Nanobody design against the archaeal protein ArsC

The target is ArsC, a protein from Archaea: MKKRILFICTHNANRSQIAEGFVNNLYSDRYEAYSAGMQPTEINPISIEIMKEIGIDISKYKSKGIEDFLDKEFDYVVMLCDSSVGCPFFPGGKEYIHMNFEDPSVFKGNEEDIMTSYRKLRDEIGKWIKDTFIDSKK

The starting nanobody, numbered sequentially along its chain, is: QVQLQESGGGLVQPGGSLRLSCIASGRTDSIAVTGWFRQVPGKERTFVSGILLALDLTYYVNSVKGRFTISRDRAKNTVYLQMNSLKPEDTAVYYCAAKLYYSGQTYWGQGTQVTVSS

The predicted pose of the binder on its target:
Amino acid sequence: MKKRILFICTHNANRSQIAEGFVNNLYSDRYEAYSAGMQPTEINPISIEIMKEIGIDISKYKSKGIEDFLDKEFDYVVMLCDSSVGCPFFPGGKEYIHMNFEDPSVFKGNEEDIMTSYRKLRDEIGKWIKDTFIDSKK
Amino acid sequence: QVQLQESGGGLVQPGGSLRLSCIASGRTDSIAVTGWFRQVPGKERTFVSGILLALDLTYYVNSVKGRFTISRDRAKNTVYLQMNSLKPEDTAVYYCAAKLYYSGQTYWGQGTQVTVSS
């Protein structure tokens, strides 16, 4: 049986979508990933683009609220909470993991600076997932 | 470091309303989220509703959506649960819960009984 992972961030527009994309495209033999936000919006086109650059298509993903998942169970719930907001109550996790990645909506600069920052975030999330779920023998 | 005290429970007929209060004391500036759980004897506590205090962001389980409203009064360090259109299946002990910004530990109140019966 595949283990189920829910990634939660604030808007489900960037961080948690990127994480879902990594798991479902690289590690789907062991894991099934979902993502949600506390204040869902729309998936950010920049996140779609930077994931496409590495061969992962998340263009059909939807931004979803945590309320859609409150009646479901997961083996892992990963909280990508901003320190200024905190983490929500979320029932239905067997194990809870907390990791803080910067909300990319606050990135500043010209277009190239913003793209560089999104790529860096993408790569940090990808490495963290591998370290946490693959190399740690979960 | 945080203490929570619930009040406002009672006996009400189906279709009636109650407003629960949860007053926080101690390190109230460190509270990130306050929520309501409920428990029927012999069963585990179940989540009802939560509010993320920095954003005033509220969320609810489907069974209470549209009937219950969570809110807060920052000046009084109080979180409320307005319960409308109450049903017999809402009968439970209701617990206020809080988590701090930097901790996974949950702080609990002592509970307040809500009974919905004709």
């Amino acid at each position: 049986m595949k283990k189920r992972i829910l990634f939660i961030c604030t808007h489900n527009a960037n961080r948690s979508q990127i994480a879902e994309g990594f798991v479902n495209n690289l590690y789907s033999d062991r894991y099934e990933a979902y993502s949600a936000g506390m204040q869902p919006t729309e998936i950010n086109p920049i996140s779609i683009e930077i994931m496409k650059e590495i061969g992962i298509d998340i263009s059909k993903y939807k931004s979803k609220g945590i309320e859609d998942f409150l009646d479901k169970e997961f083996d892992y719930v990963v909280m990508l909470c901003d320190s200024s907001v905190g983490c929500p109550f979320f029932p239905g996790g067997k194990e809870y993991i907390h990791m803080n990645f910067e909300d990319p909506s606050v990135f500043k600069g010209n277009e190239e600076d913003i793209m560089t920052s999104y790529r860096k975030l993408r790569d940090e999330i990808g490495k963290w997932i591998k370290d946490t779920f693959i190399d740690s023998k979960k | 470091q945080v203490q929570l005290q619930e009040s406002g429970g009672g006996l009400v007929q189906p279709g009636g309303s109650l407003r629960l209060s949860c007053i926080a004391s101690g390190r109230t500036d460190s509270i990130a989220v306050t929520g309501w759980f409920r428990q029927v004897p012999g069963k585990e506590r179940t989540f009802v509703s939560g509010i993320l205090l920095a954003l005033d962001l509220t969320y609810y389980v489907n069974s209470v959506k549209g009937r219950f409203t969570i809110s807060r009064d920052r000046a009084k360090n109080t979180v409320y649960l307005q319960m409308n259109s109450l049903k017999p299946e809402d009968t439970a002990v209701y617990y206020c819960a809080a988590k701090l910004y930097y901790s996974g530990q949950t702080y609990w109140g002592q509970g307040t009984q809500v009974t919905v019966s004709s």

All complexes here are computer models, and the binding outcomes drawn from them are predictions, not measurements.

The first mutant combines L57V and G104L and is expected to help binding. In the binder's CDR2, valine keeps the contacts that leucine makes with target M38 and Q39. In CDR3, glycine 104 has no steady partner, whereas leucine reaches target C87 and H98. Binder Y59 also gains side-chain contact with target F89. The added nonpolar surface at 104 is a plausible source of the gain, though the edits are not tested separately. Both enter the running best.

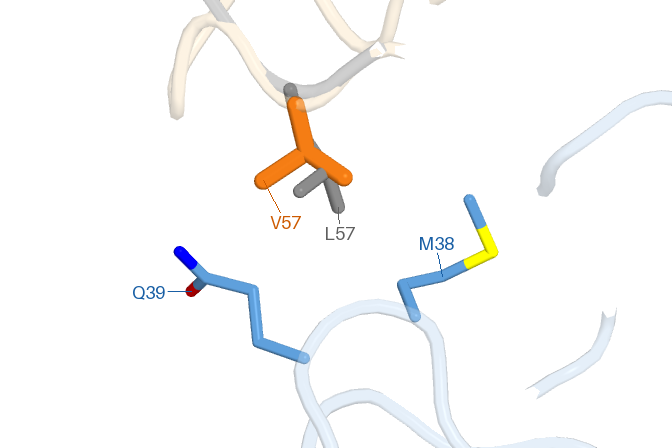
L57V beside target M38 and Q39, with the old side chain gray, the new one orange and target residues blue. Only one of the repeated predictions is pictured each time, with dashes for its possible hydrogen bonds; a bond that most other predictions lack is treated as absent in the text.

Pairing A32N with Y59D is expected to hurt badly, and the model cannot place this binder reliably. Binder A32, in CDR1, only grazes target V85 and G86. Binder Y59, in CDR2, lies against target M38, I66, E67, L70, P88 and F89 and hydrogen bonds to the F89 backbone. Aspartate would remove the ring and put a negative charge near E67, so Y59D is the likelier cause. Neither edit is kept.

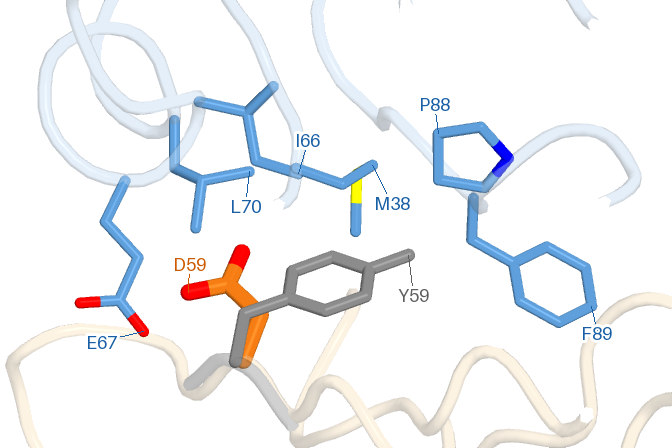
Y59D laid onto the earlier design's pose, among target M38, I66, E67, L70, P88 and F89.

The single edit Y101K is expected to help. The binder's CDR3 tyrosine rests against target S84, V85 and G86, while lysine only brushes S83 and S84. Less contact thus accompanies better predicted binding, and the contacts do not explain why. A flexible, polar side chain may be easier to fit beside this target loop than a rigid ring. K101 joins the running best.

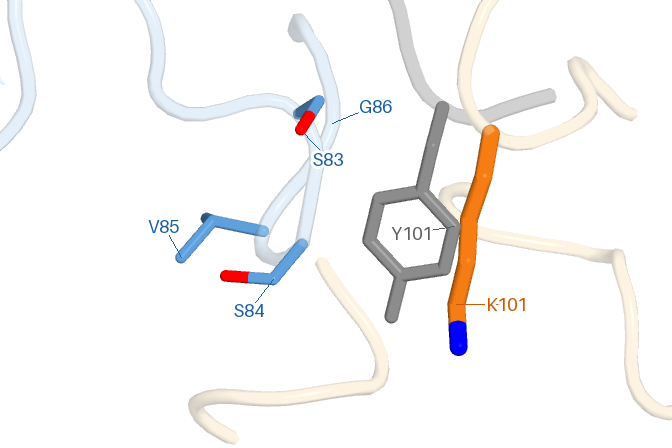
Y101K next to target S83, S84, V85 and G86.

With G35E and Y102F, the edits are expected to hurt severely, and no trustworthy complex emerges. Binder G35, in CDR1, sits at the edge of target F89, so glutamate would push bulk and charge toward a nonpolar ring. Binder Y102, in CDR3, contacts target S83, and phenylalanine removes only its hydroxyl. G35E looks the more disruptive, although the pair cannot establish that. Both are discarded.

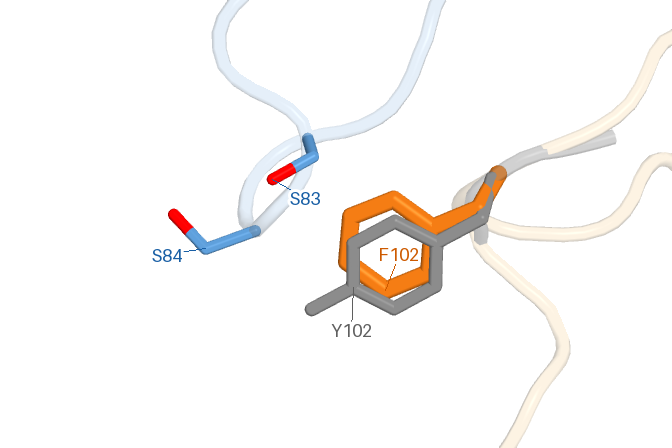
Y102F laid onto the earlier design's pose, near target S83 and S84.

A32L together with K101N is expected to make little difference. Where binder A32 skims target V85 and G86, leucine makes fuller contact with both and with S84. Asparagine at binder 101 keeps only a light touch on target S83. Either the extra contact is worth little or the edits offset each other. The running best is unchanged.

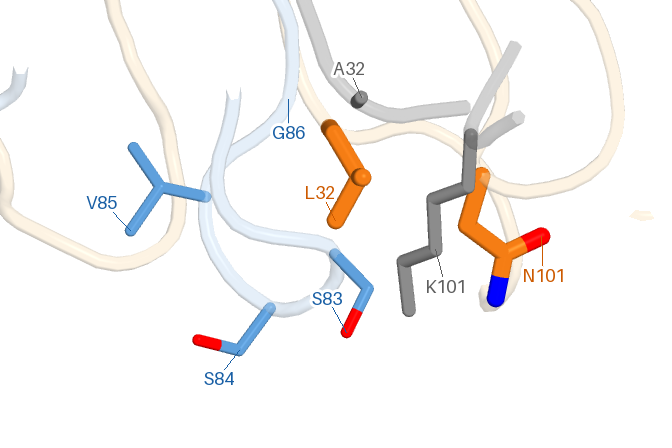
A32L and K101N along target S83, S84, V85 and G86.

The next mutant carries T34D and A98S, which are expected to hurt greatly and leave the binding pose uncertain. Binder T34 in CDR1 and A98 in CDR3 each have only marginal contact with target F89. Side chains at these positions usually face the nanobody's core, so burying a charge or an extra hydroxyl could disturb the structure that supports the binding surface. The mutant is set aside.

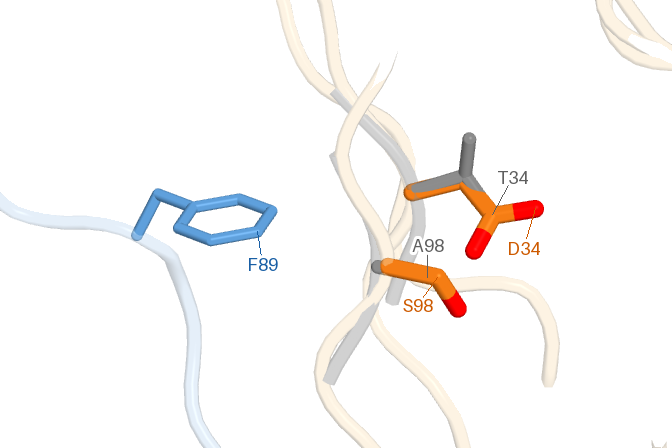
T34D and A98S laid onto the earlier design's pose, with target F89.

Two edits to glycine, A32G and Y102G, are expected to help. Binder position 32 remains in light contact with target V85 and G86. Position 102 exchanges the tyrosine's contact with target S83 for glancing contacts with S83, G86 and H98. Elsewhere, binder K99 gains a hydrogen bond to the backbone of target C87, and binder L104 reaches target Y96. Less bulk and more backbone freedom may let CDR3 settle against the target, though neither edit can claim the credit alone. Both are carried forward.

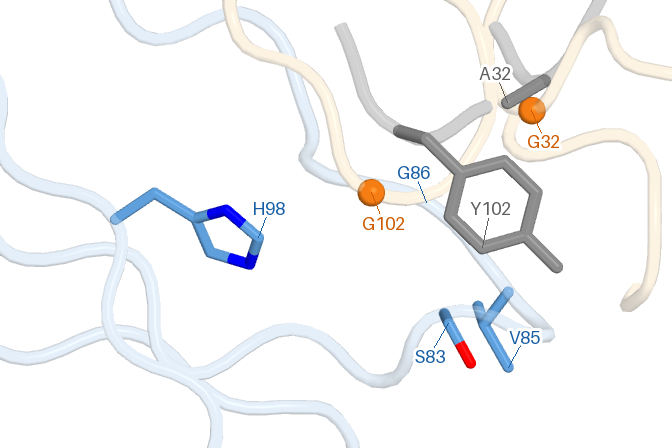
Y102G and A32G with target S83, V85, G86 and H98.

Little change in binding is expected from K99I with T106I, both in CDR3. Binder K99 hydrogen bonds to the backbone of target C87 and P88 and lies against C87 and F89, whereas isoleucine retains only the F89 contact. Binder 106 meets F89 as either threonine or isoleucine. Meanwhile, binder V33 gains target P88 and binder V57 loses target M38. The lysine's hydrogen bonds appear dispensable here, perhaps because nonpolar contact compensates. The running best stands.

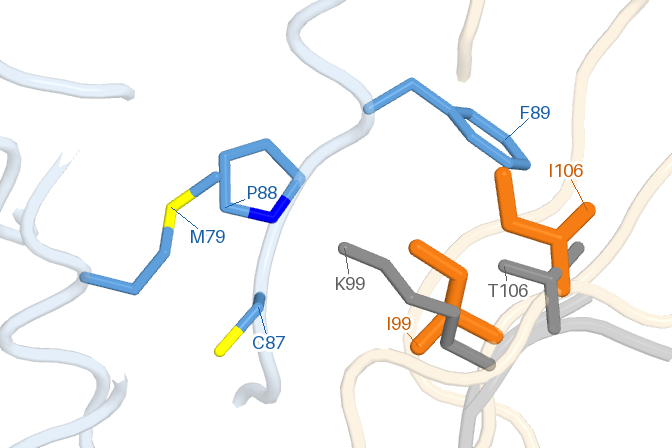
K99I and T106I with target M79, C87, P88 and F89.

On its own, S103T is expected neither to help nor to hurt. This CDR3 serine has no consistent target contact, and threonine's extra methyl group brings only a faint one with target C87. Binder K99 loses its hydrogen bond to the C87 backbone, again suggesting that this bond matters little. S103 is retained.

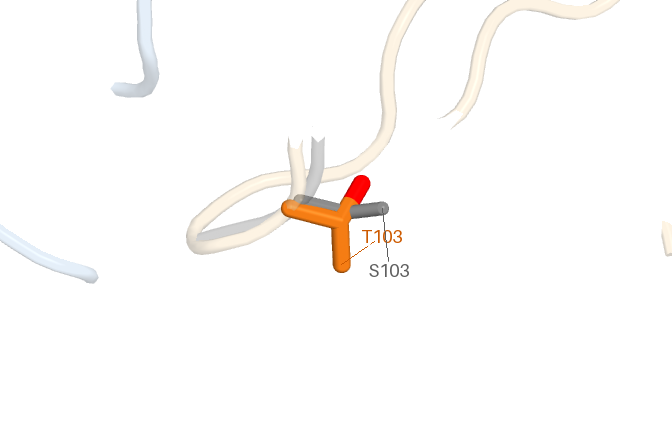
S103T, with no target residue close enough to be drawn.

Y59F and A97S together are expected to hurt a great deal, with no dependable pose for the complex. Phenylalanine preserves the ring of binder Y59 but lacks the hydroxyl for hydrogen bonding to the backbone of target F89. Binder A97, at the base of CDR3, presses against F89, and serine would make that contact more polar. Either small change could be responsible, and both affect the way the binder holds the same target residue. Neither is adopted.

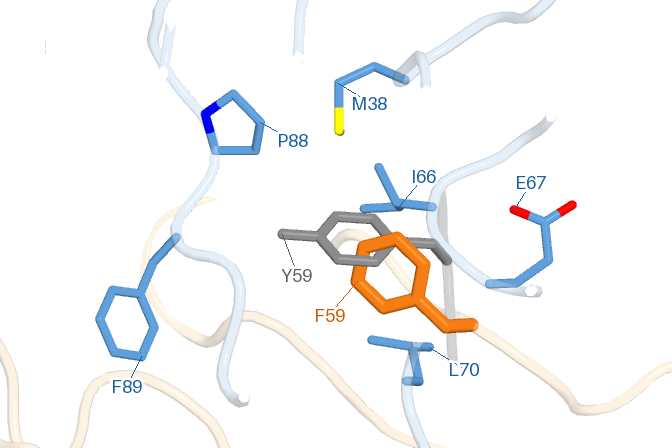
Y59F among target M38, I66, E67, L70, P88 and F89.

A mutant with T34I and T106I is expected to bind about as well as the running best. Binder 34 still only skirts target F89, binder 106 keeps its contact with that ring, and binder K99 loses the hydrogen bond to target C87. Isoleucine resembles threonine in its branched shape, which may explain the tolerance. Its acceptance at 34 also fits the idea that aspartate's charge is unwelcome there. Both threonines stay.

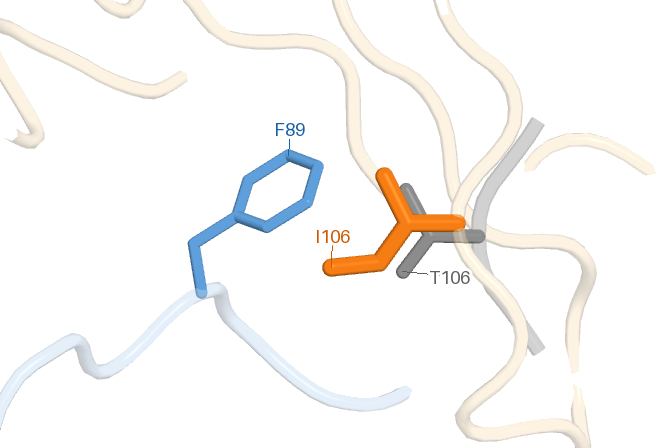
T106I beside target F89.

For K99M plus K101R, the expected effect is roughly neutral. Methionine at binder 99 keeps the contacts with target C87 and F89 but gives up the hydrogen bonds to the target backbone. Binder K101 contacts target S84 in the running best, while arginine stretches along S83 to G86 and hydrogen bonds to the S83 backbone. Binder V33 gains target P88, and binder L52 loses target V85. Gains and losses may simply balance, and the edits are not kept.

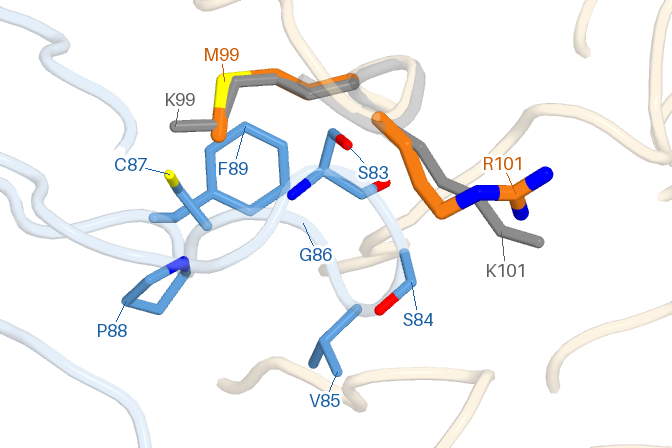
K101R and K99M along the target loop from S83 to F89.

V33Y combined with A97M is expected to hurt sharply, and the model finds no convincing placement. Binder V33 in CDR1 and A97 in CDR3 both already touch target F89. The replacements are much larger and probably fill the space that its ring needs, so added hydrophobic bulk can work against a hydrophobic contact. The running best keeps valine and alanine.

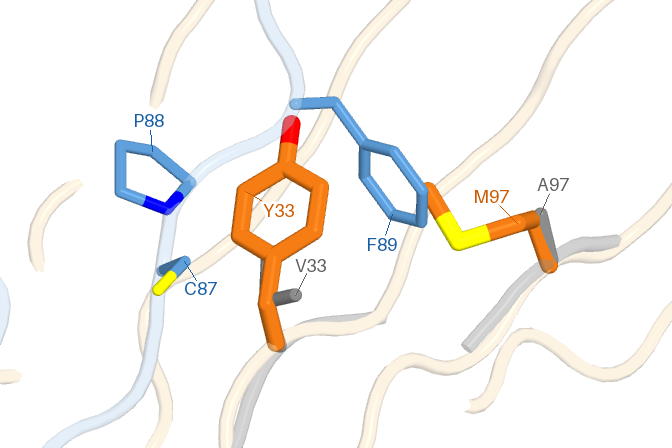
V33Y and A97M laid onto the earlier design's pose, around target C87, P88 and F89.

The CDR3 edits A98F and G102R are expected to leave binding about the same. Even as phenylalanine, binder 98 hardly meets target F89. Arginine at binder 102 replaces glycine's glancing contacts with a hydrogen bond and close contact to target S83. Binder V33 gains target P88 and binder A54 gains target V85, while binder K99 loses its bond to target C87. Position 102 evidently can accept a long side chain, so smallness alone is an incomplete explanation of the earlier gain with glycine. Neither edit is carried forward.

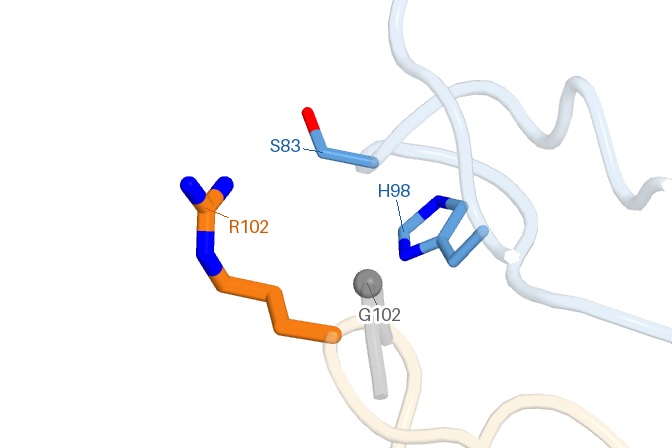
G102R near target S83 and H98.

G32L with the reversion V57L is expected to hurt. Leucine at binder 32 presses more closely than glycine on target V85 and G86, and binder 57 contacts target M38 and Q39 in either form. The losses lie elsewhere: binder L52 leaves target V85, binder Y59 leaves target M38, and binder K99 loses its bond to target C87. The larger side chains may nudge their neighbors out of position. Since leucine at 32 is tolerated alongside K101N, the cause could be V57L or the changed surroundings of 32. Both edits are dropped.

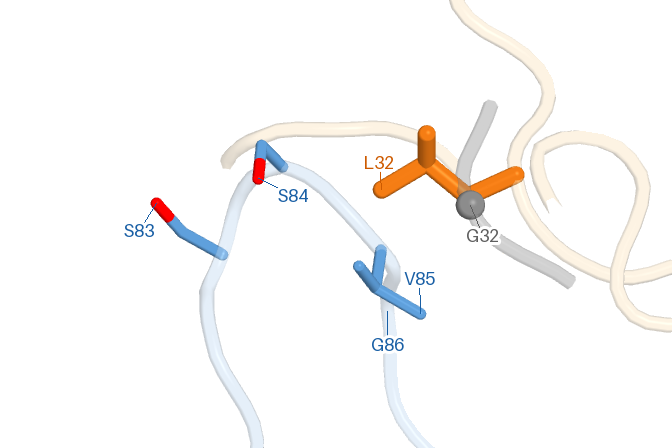
G32L beside target S83, S84, V85 and G86.

The best design overall carries A32G, L57V, Y101K, Y102G and G104L. Its modeled interface is confident, and it is predicted to bind far better than the starting nanobody.

Its sequence is: QVQLQESGGGLVQPGGSLRLSCIASGRTDSIGVTGWFRQVPGKERTFVSGILLALDVTYYVNSVKGRFTISRDRAKNTVYLQMNSLKPEDTAVYYCAAKLKGSLQTYWGQGTQVTVSS

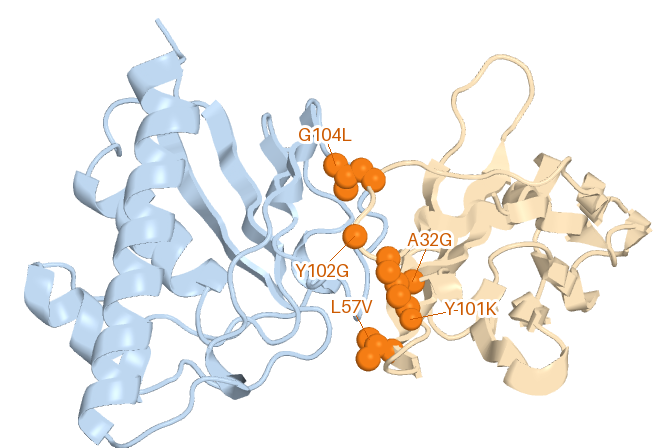
The whole final complex, with the target pale blue, the binder pale orange and side chains that differ from the start as orange spheres.

The predictions favor a binder built around target F89, which sits in a loop. Binder V33, F37, F47, Y59, A97, K99 and T106 surround it. They favor keeping a compact nonpolar side chain at 33 and 97, glycine at 35 and tyrosine at 59, where a ring provides broad contact and a hydroxyl can bond to the target backbone. Position 99 accepts lysine, isoleucine or methionine, and 106 accepts threonine or isoleucine.

Around this center, the favored design uses nonpolar side chains: binder F47 against target L70 and P91, L52 and L55 against V85, V57 against M38 and Q39, and L104 against C87 and the strand residues Y96 and H98. E67, in a target helix, forms a salt bridge with binder K65 and a hydrogen bond with the backbone of binder Y60. Of these binder positions, only 57 and 104 are varied. Beside target S83 to G86, the predictions favor lysine over tyrosine at binder 101, with asparagine and arginine also tolerated. Glycines at 32 and 102 serve well, and extra contact with this stretch brings no predicted gain.

The changes to avoid lie near target F89: acidic side chains at binder 34, 35 or 59, bulk at 33 or 97, serine at 97 or 98, and loss of the Y59 hydroxyl. Each appears only as one of a pair of edits, so the predictions warn against this group of changes more firmly than against any one of them.